# Substitutions in a nanobody against phosphatidylinositol-4-phosphate 5-kinase

The target is an Actinomycetes phosphatidylinositol-4-phosphate 5-kinase, possibly one domain of it: MTTMRVEYDDVETEDDLRVTHQGKPFTGEVVERAPGGQVVALTTYFEGMEDGPAAEWYPTGERKAEGAVSYGTAIGVHQTWHRNGTLATHDEFDPKGKLLVRRRWDENGAVLEDRTHHG

The starting nanobody, numbered sequentially rather than by an antibody scheme: QLQLVESGGGLVQPGGSLRLSCEASGSISGIRDMAWYRQAPGKQRELVAWISSDDDTVYADSVKGRFTISRDNAKNTVYLQMNSLRPEDTAIYYCAADTFRGGLIDFHWGKGTPVTVSS

The predicted pose of the binder on its target:
């Protein structure tokens, strides 16, 4: 199965936040590019709703952020990185999108925040 | 662009009270959790209180029983009621929010509002 990929400028965001392409709820990947053409964001949709992998990159190509989405809700592990490639944040979400763990580090790996949330 | 603007800081005597407010504006549709952090001179910025979109709360041990976080989602505003203030509470207080947009979590800070507790 080939995943359809379209440019950010070719989609519309409706008032109810559904994403459409050529008037239809979109299923596939939407990419956004820096002025130089490098992909800087990728969002996955199912029938107009965010669903599946999401990622961002710095304009120079380094990974900036990754996460997963289920039916419009952040789930599982979400991570970001500093431009130098070191881990900047690590979040964990339960299946309902509730934040369970938040860790943050500076560019040198020093811990800035380390929290576990228990309901 | 999401903007967070704090107000309500100032000079107060030990044992006194202040109420901080933080209003979110701009790209507010993606706001999830909100929080207050503080940074005293020479110290790392630390979490004071956190509130989820479902009104779950977490407090730093140093403020439990004295501070209360609350939110008004209709006004996109988070509050921090600070009672029984001590000189150790002197810091710049920062509003924070995370957002979920494009399938990813991003973290935002306000500019801060100073609080000074002194005789």
């Amino acid at each position: 199965m080939t995943t359809m990929r379209v440019e950010y400028d070719d989609v519309e965001t409706e008032d109810d936040l559904r994403v459409t392409h050529q008037g239809k709820p979109f299923t596939g990947e939407v990419v956004e590019r820096a002025p130089g053409g490098q992909v800087v964001a990728l969002t996955t949709y199912f029938e107009g709703m965010e669903d599946g992998p999401a990622a961002e990159w710095y304009p120079t190509g380094e990974r900036k952020a990754e996460g997963a989405v289920s039916y419009g809700t952040a789930i599982g592990v979400h991570q970001t990185w500093h431009r130098n490639g070191t881990l900047a944040t690590h979040d964990e979400f339960d299946p309902k999108g509730k934040l369970l763990v938040r860790r943050r580090w500076d560019e040198n790996g020093a811990v800035l925040e380390d929290r576990t949330h228990h309901g | 662009q999401l903007q967070l603007v704090e107000s309500g800081g100032g000079l107060v005597q030990p044992g006194g009270s202040l109420r901080l407010s933080c209003e979110a504006s701009g790209s507010i549709s993606g706001i999830r959790d909100m929080a207050w952090y503080r940074q005293a001179p020479g110290k790392q910025r630390e979490l004071v209180a956190w509130i989820s979109s479902d009104d779950d709360t977490v407090y730093a041990d140093s403020v439990k029983g004295r501070f209360t976080i609350s939110r008004d989602n209709a006004k996109n505003t988070v509050y921090l009621q600070m009672n029984s203030l001590r000189p150790e509470d002197t810091a710049i207080y920062y509003c924070a929010a995370d957002t979920f947009r494009g399938g990813l979590i991003d973290f935002h800070w306000g500019k801060g509002t100073p609080v000074t507790v002194s005789s």

All structures and binding effects described here are computed predictions, with no measurements behind them.

1. The first mutant combines R32S in CDR1 with W50T in CDR2. R32 rests on target F93 and hydrogen-bonds to the G97 backbone, while W50 covers target L99 and H117. The pair is predicted to diminish binding, so the starting sequence remains the working design. Neither small side chain holds a steady contact, and CDR3 loses some packing too. Serine and threonine probably lack the reach.

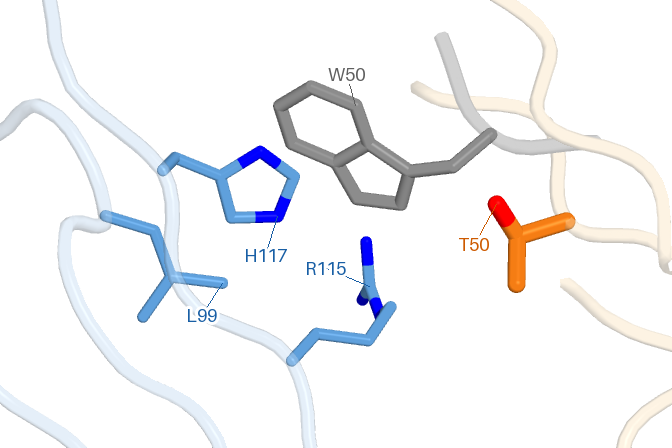
W50T beside target L99, R115 and H117, with the old side chain gray, the new one orange and target residues blue. Each close-up shows one of several predicted models, with close polar atoms joined by dashes; the text follows the consensus of the predictions, so the two can differ.

2. D98P and I105V alter CDR3, where D98 forms a salt bridge with target R102 and I105 sits against target H78 and F93. The mutant underperforms severely in silico and cannot be placed reliably on the target. Proline removes the charge and constrains the backbone, while valine shortens a hydrophobic contact; either could be responsible.

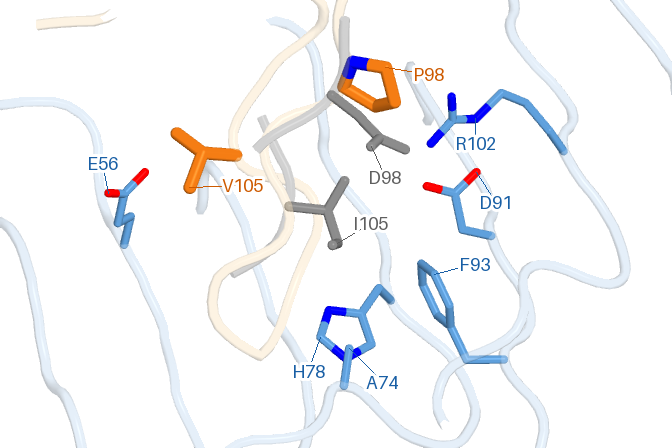
I105V and D98P, overlaid on the earlier design's pose, with target H78, F93 and R102.

3. I105Y changes the same contact with target H78 and F93, and F107N replaces a ring lying against target R102. Predicted binding falls sharply, and no dependable binding mode emerges. Tyrosine may fit the isoleucine's site poorly, though losing the phenylalanine could matter as much.

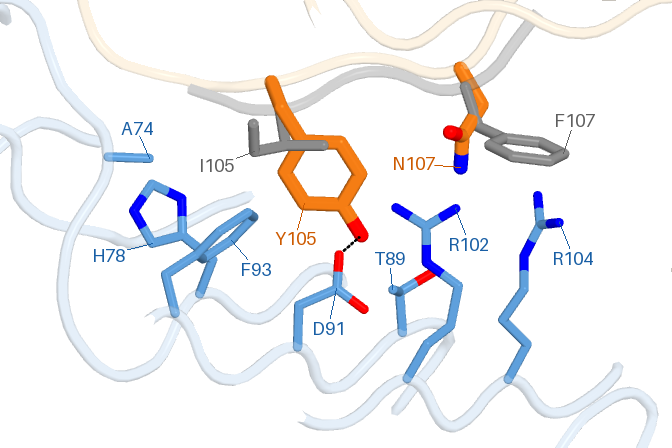
I105Y and F107N near target H78, F93, R102 and R104.

4. Next, I105H at target H78 and F93 accompanies G103I, at a glycine that only grazes target E50, A54, V69 and H78. The substitutions are predicted to diminish binding greatly. The nanobody's placement becomes uncertain, perhaps because a branched side chain crowds the loop or histidine is too polar for its aromatic neighbors.

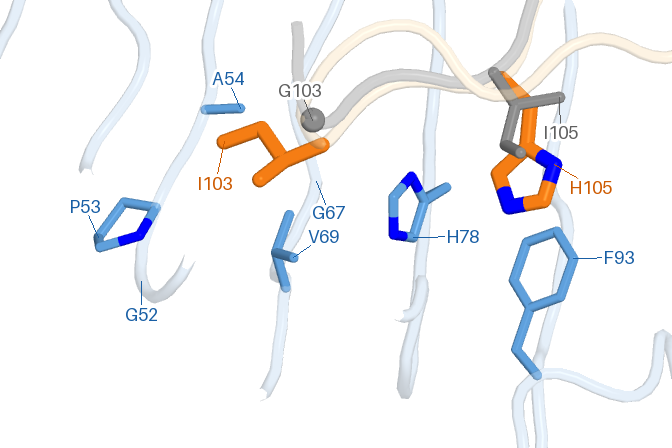
I105H and G103I, superimposed on the earlier design's pose, with target A54, V69, H78 and F93.

5. This mutant carries F100L and D106Y. F100 lies across the target loop residues V69, G72, T73 and A74, whereas D106 has no lasting partner. It outperforms the starting sequence in silico and becomes the working design. L100 keeps the loop contacts except G72, and Y106 both packs against target E56 and hydrogen-bonds to it. Replacing a carboxylate near a glutamate with a neutral donor plausibly helps, although the leucine may also contribute.

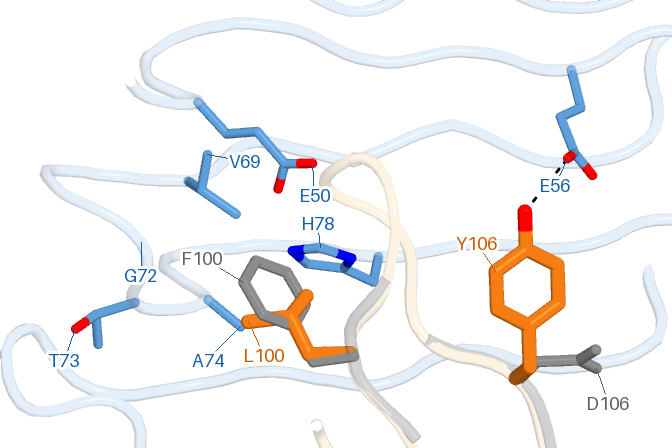
F100L and D106Y with target E56, V69, G72, T73 and A74.

6. L100M replaces the leucine on target V69, T73 and A74, and G102H replaces a glycine whose backbone hydrogen-bonds to target E50. Together they are predicted to diminish binding. M100 retains only target A74, and H102 leans on target T43 but gives up the E50 bond. Both losses could loosen the hold of CDR3.

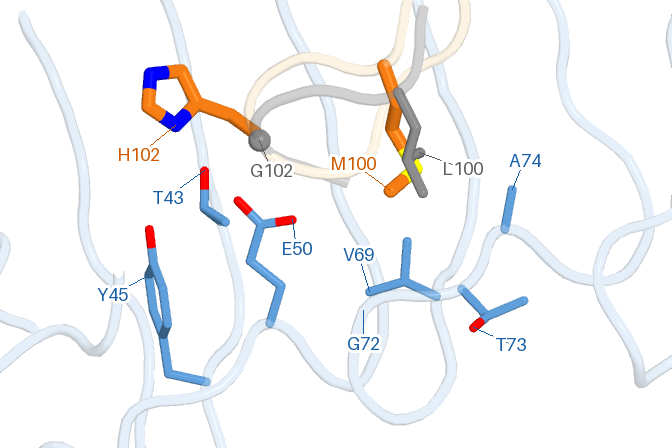
L100M and G102H among target T43, E50, V69, T73 and A74.

7. G102N, at the backbone link to target E50, comes with L104A, which trims a leucine spanning the target strand residues A54, A55, E56, A65 and E66. In silico, the mutant underperforms. N102 now bonds to target E56, and A104 merely brushes E56 and A65. New polar contacts apparently cannot make up for the lost packing and E50 bond.

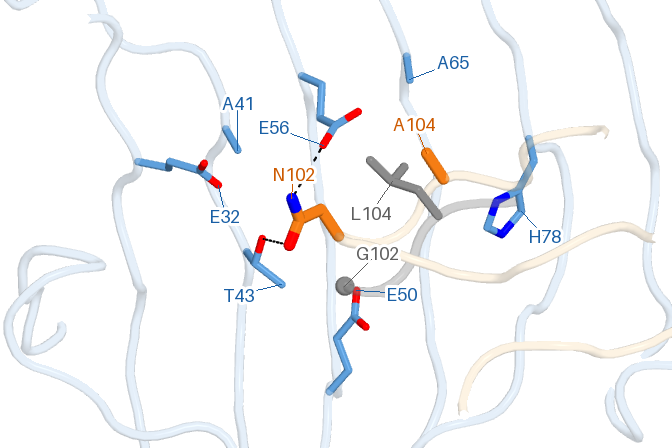
G102N and L104A near target E50, E56 and A65.

8. L100F restores the original ring at target V69, T73 and A74, while G102R puts a long cation on the backbone that bonds to target E50. The combination is predicted to diminish binding. Yet the arginine keeps that bond, touches target Y8 and forms a salt bridge with target E32. The cost may lie nearby, since binder G103 loses its own backbone bond to E50 and binder Y106 no longer packs against target E56.

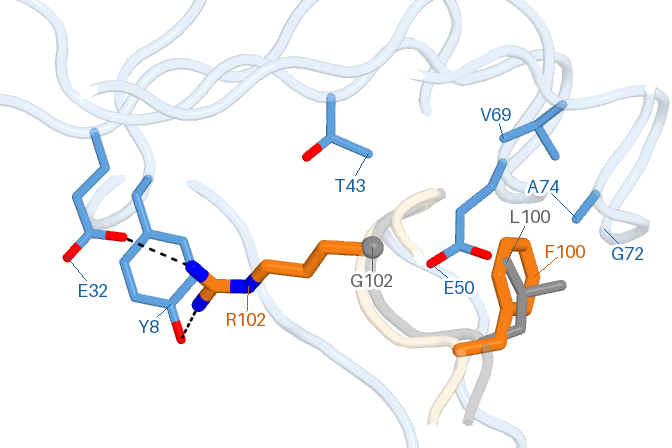
L100F and G102R with target Y8, E32, E50, V69 and A74.

9. S52D changes a CDR2 serine with no steady contact, and F107Q replaces the ring against target R102. This pair is predicted to boost binding, and both substitutions join the working design. D52 forms a salt bridge with target K98, as does binder D54 now, while Q107 hydrogen-bonds to target R104. Acidic and polar groups seem to suit these basic residues, though the two effects cannot be separated.

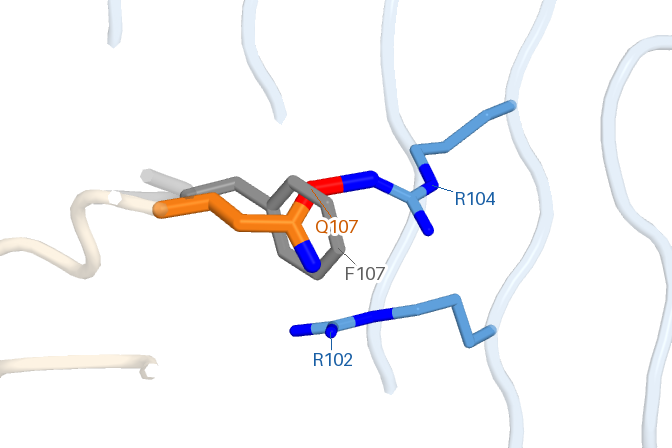
F107Q beside target R102 and R104.

10. G102A and G103I add side chains to both glycines whose backbones bond to target E50. The mutant underperforms the working design by a wide margin in silico, with no convincing docked arrangement. This stretch probably needs the close approach or backbone freedom that glycine allows.

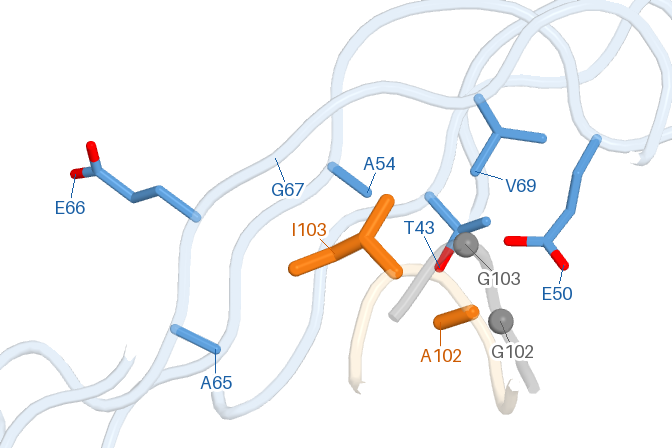
G103I and G102A near target T43, E50, A54 and V69.

11. V58Q alters a CDR2 valine touching target H117, and G102I alters the glycine bonded to target E50. The substitutions are predicted to diminish binding. The contacts do not explain this: Q58 still touches H117 and adds a hydrogen bond, while I102 keeps the E50 bond and engages target T43. Strain from replacing glycine is one possibility.

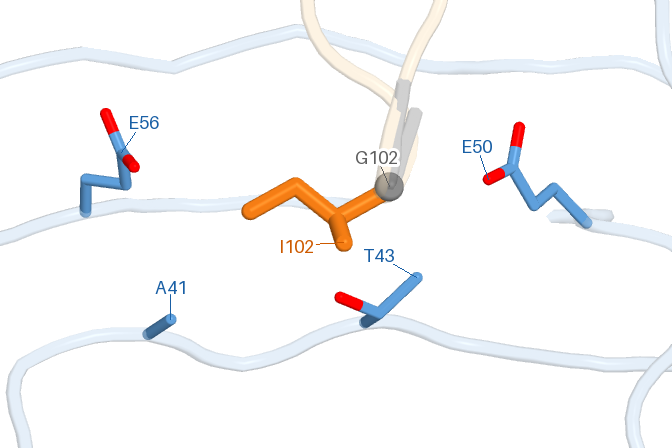
G102I with target A41, T43, E50 and E56.

12. D54W removes a carboxylate paired with target K98, and G103K introduces lysine where the backbone meets target E50. Computed binding drops steeply, and the complex has no well-defined pose. Although the nearby target surface is acidic, lysine may simply not fit, and the lost salt bridge may add to the cost.

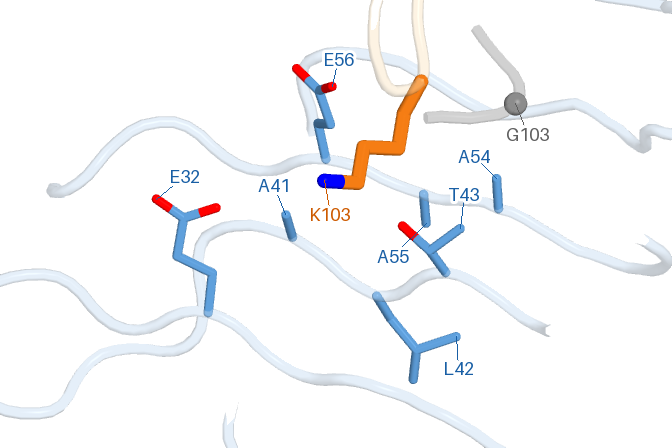
G103K among target E32, T43, A54 and E56.

13. D54T and G103D change those same links to target K98 and E50. This mutant underperforms heavily in silico, and its contacts cannot be assigned with confidence. Aspartate could be repelled by E50, but poor results with either charge at binder position 103 point more toward size or backbone geometry.

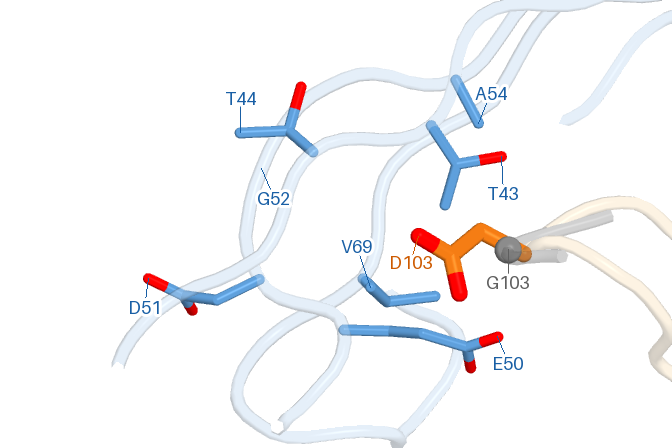
G103D near target T43, E50, D51 and A54.

14. D54L and G103N place neutral side chains at the K98 and E50 contacts on the target. They are predicted to diminish binding markedly. Here a pose does emerge: L54 has no steady partner, while N103 touches target T43, E50, A54 and V69 and hydrogen-bonds to the T44 and G52 backbones. These additions seemingly cannot offset the loss of both glycine and salt bridge.

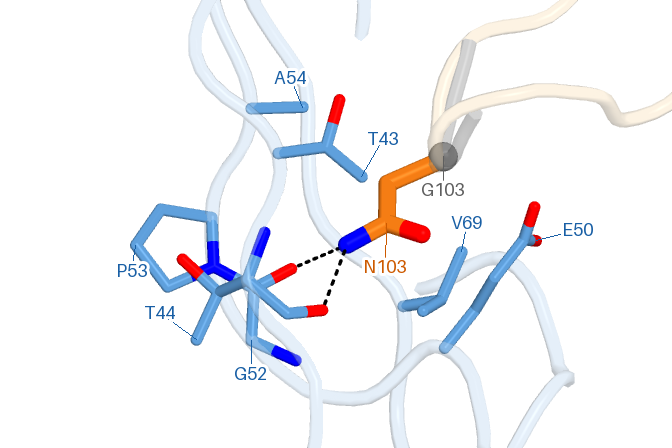
G103N with target T43, T44, E50, G52, A54 and V69.

15. D56H replaces another aspartate paired with target K98, and I105N replaces the isoleucine against target H78 and F93. In silico, the mutant underperforms drastically. H56 scarcely reaches the lysine, and N105 keeps F93 but loses H78. Weaker charge pairing and poorer packing are both likely contributors.

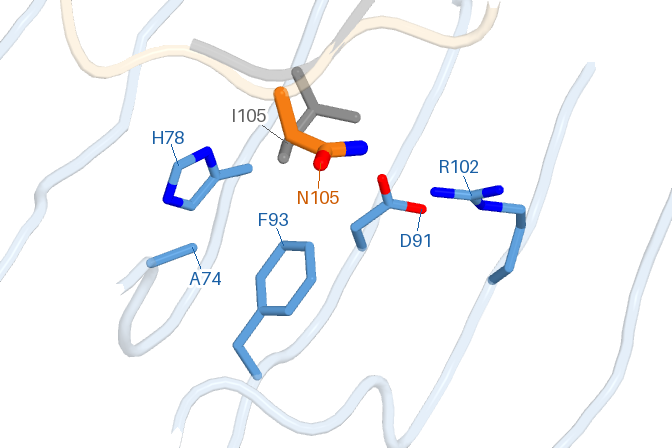
I105N beside target A74, H78 and F93.

16. D54T and D98R replace the aspartates that pair with target K98 and R102, respectively. The pair is predicted to diminish binding greatly, leaving no trustworthy pose. The new arginine would face a like charge at target R102, and both it and the earlier proline remove that salt bridge, though neither was tested alone.

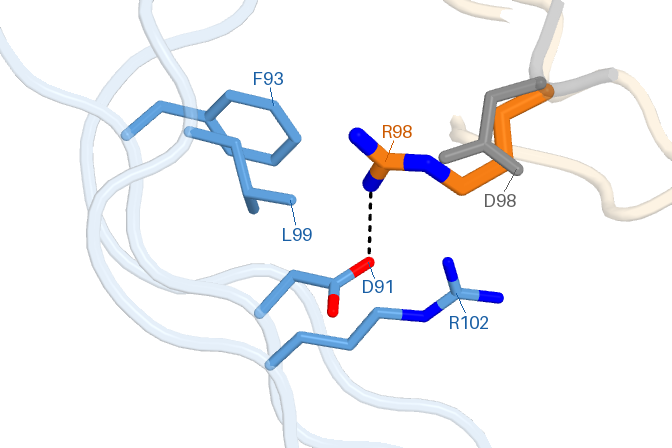
D98R near target D91, F93, L99 and R102.

17. D52T removes a carboxylate engaging target K98, and L100I shifts the branch point of the side chain on target V69, T73 and A74. The mutant underperforms in silico. Binder positions 52 and 54 both lose their salt bridges, suggesting that D52 helps position D54. I100 retains only target A74, as methionine did, so shape seems to matter alongside hydrophobicity.

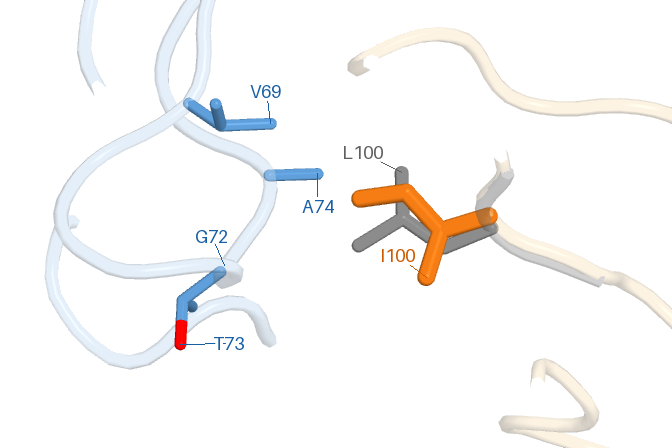
L100I with target V69, G72, T73 and A74.

The best design is mutant 9, which carries S52D, F100L, D106Y and F107Q and far outperforms the starting nanobody in silico: QLQLVESGGGLVQPGGSLRLSCEASGSISGIRDMAWYRQAPGKQRELVAWIDSDDDTVYADSVKGRFTISRDNAKNTVYLQMNSLRPEDTAIYYCAADTLRGGLIYQHWGKGTPVTVSS

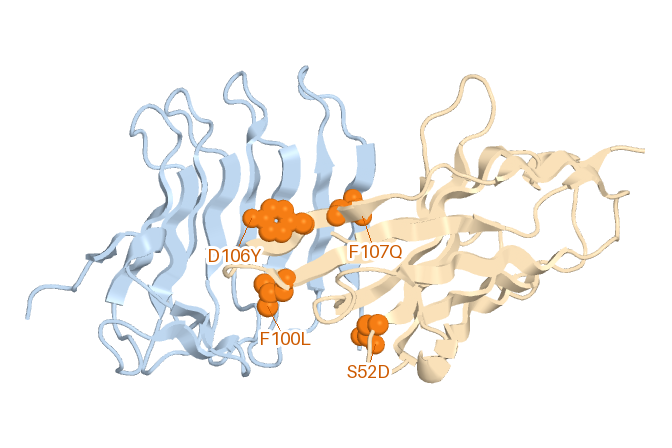
The whole final complex, with the target pale blue, the binder pale orange and side chains that differ from the start as orange spheres.

The predictions favor a CDR3 that lays well-fitted hydrophobic side chains on the target: L100 on the loop from V69 to A74, L104 across the strands around A54 and A65, and I105 against H78 and F93. They also favor glycine at binder positions 102 and 103, with backbones bonded to target E50. Every mutant replacing either glycine underperforms, even when it gains contacts, and those altering binder G103, I105 or D98 do so by a large margin.

Around this core, the preferred chemistry is complementary: binder D52, D54 and D56 around target K98, binder D98 opposite target R102, and the neutral hydrogen-bonding Y106 and Q107 at target E56 and R104. Long or large side chains, as in binder R32 and W50, reach target F93, L99 and H117, while the untested framework residues Y37, Q44 and L47 contact the stretch from target V111 to R115.

Because substitutions always come in pairs here, preferences at single positions remain inferences. With that caveat, the predictions argue against filling the glycine positions, shrinking binder R32, W50 or L104, reshaping I105, or removing the aspartates that face the target's basic residues.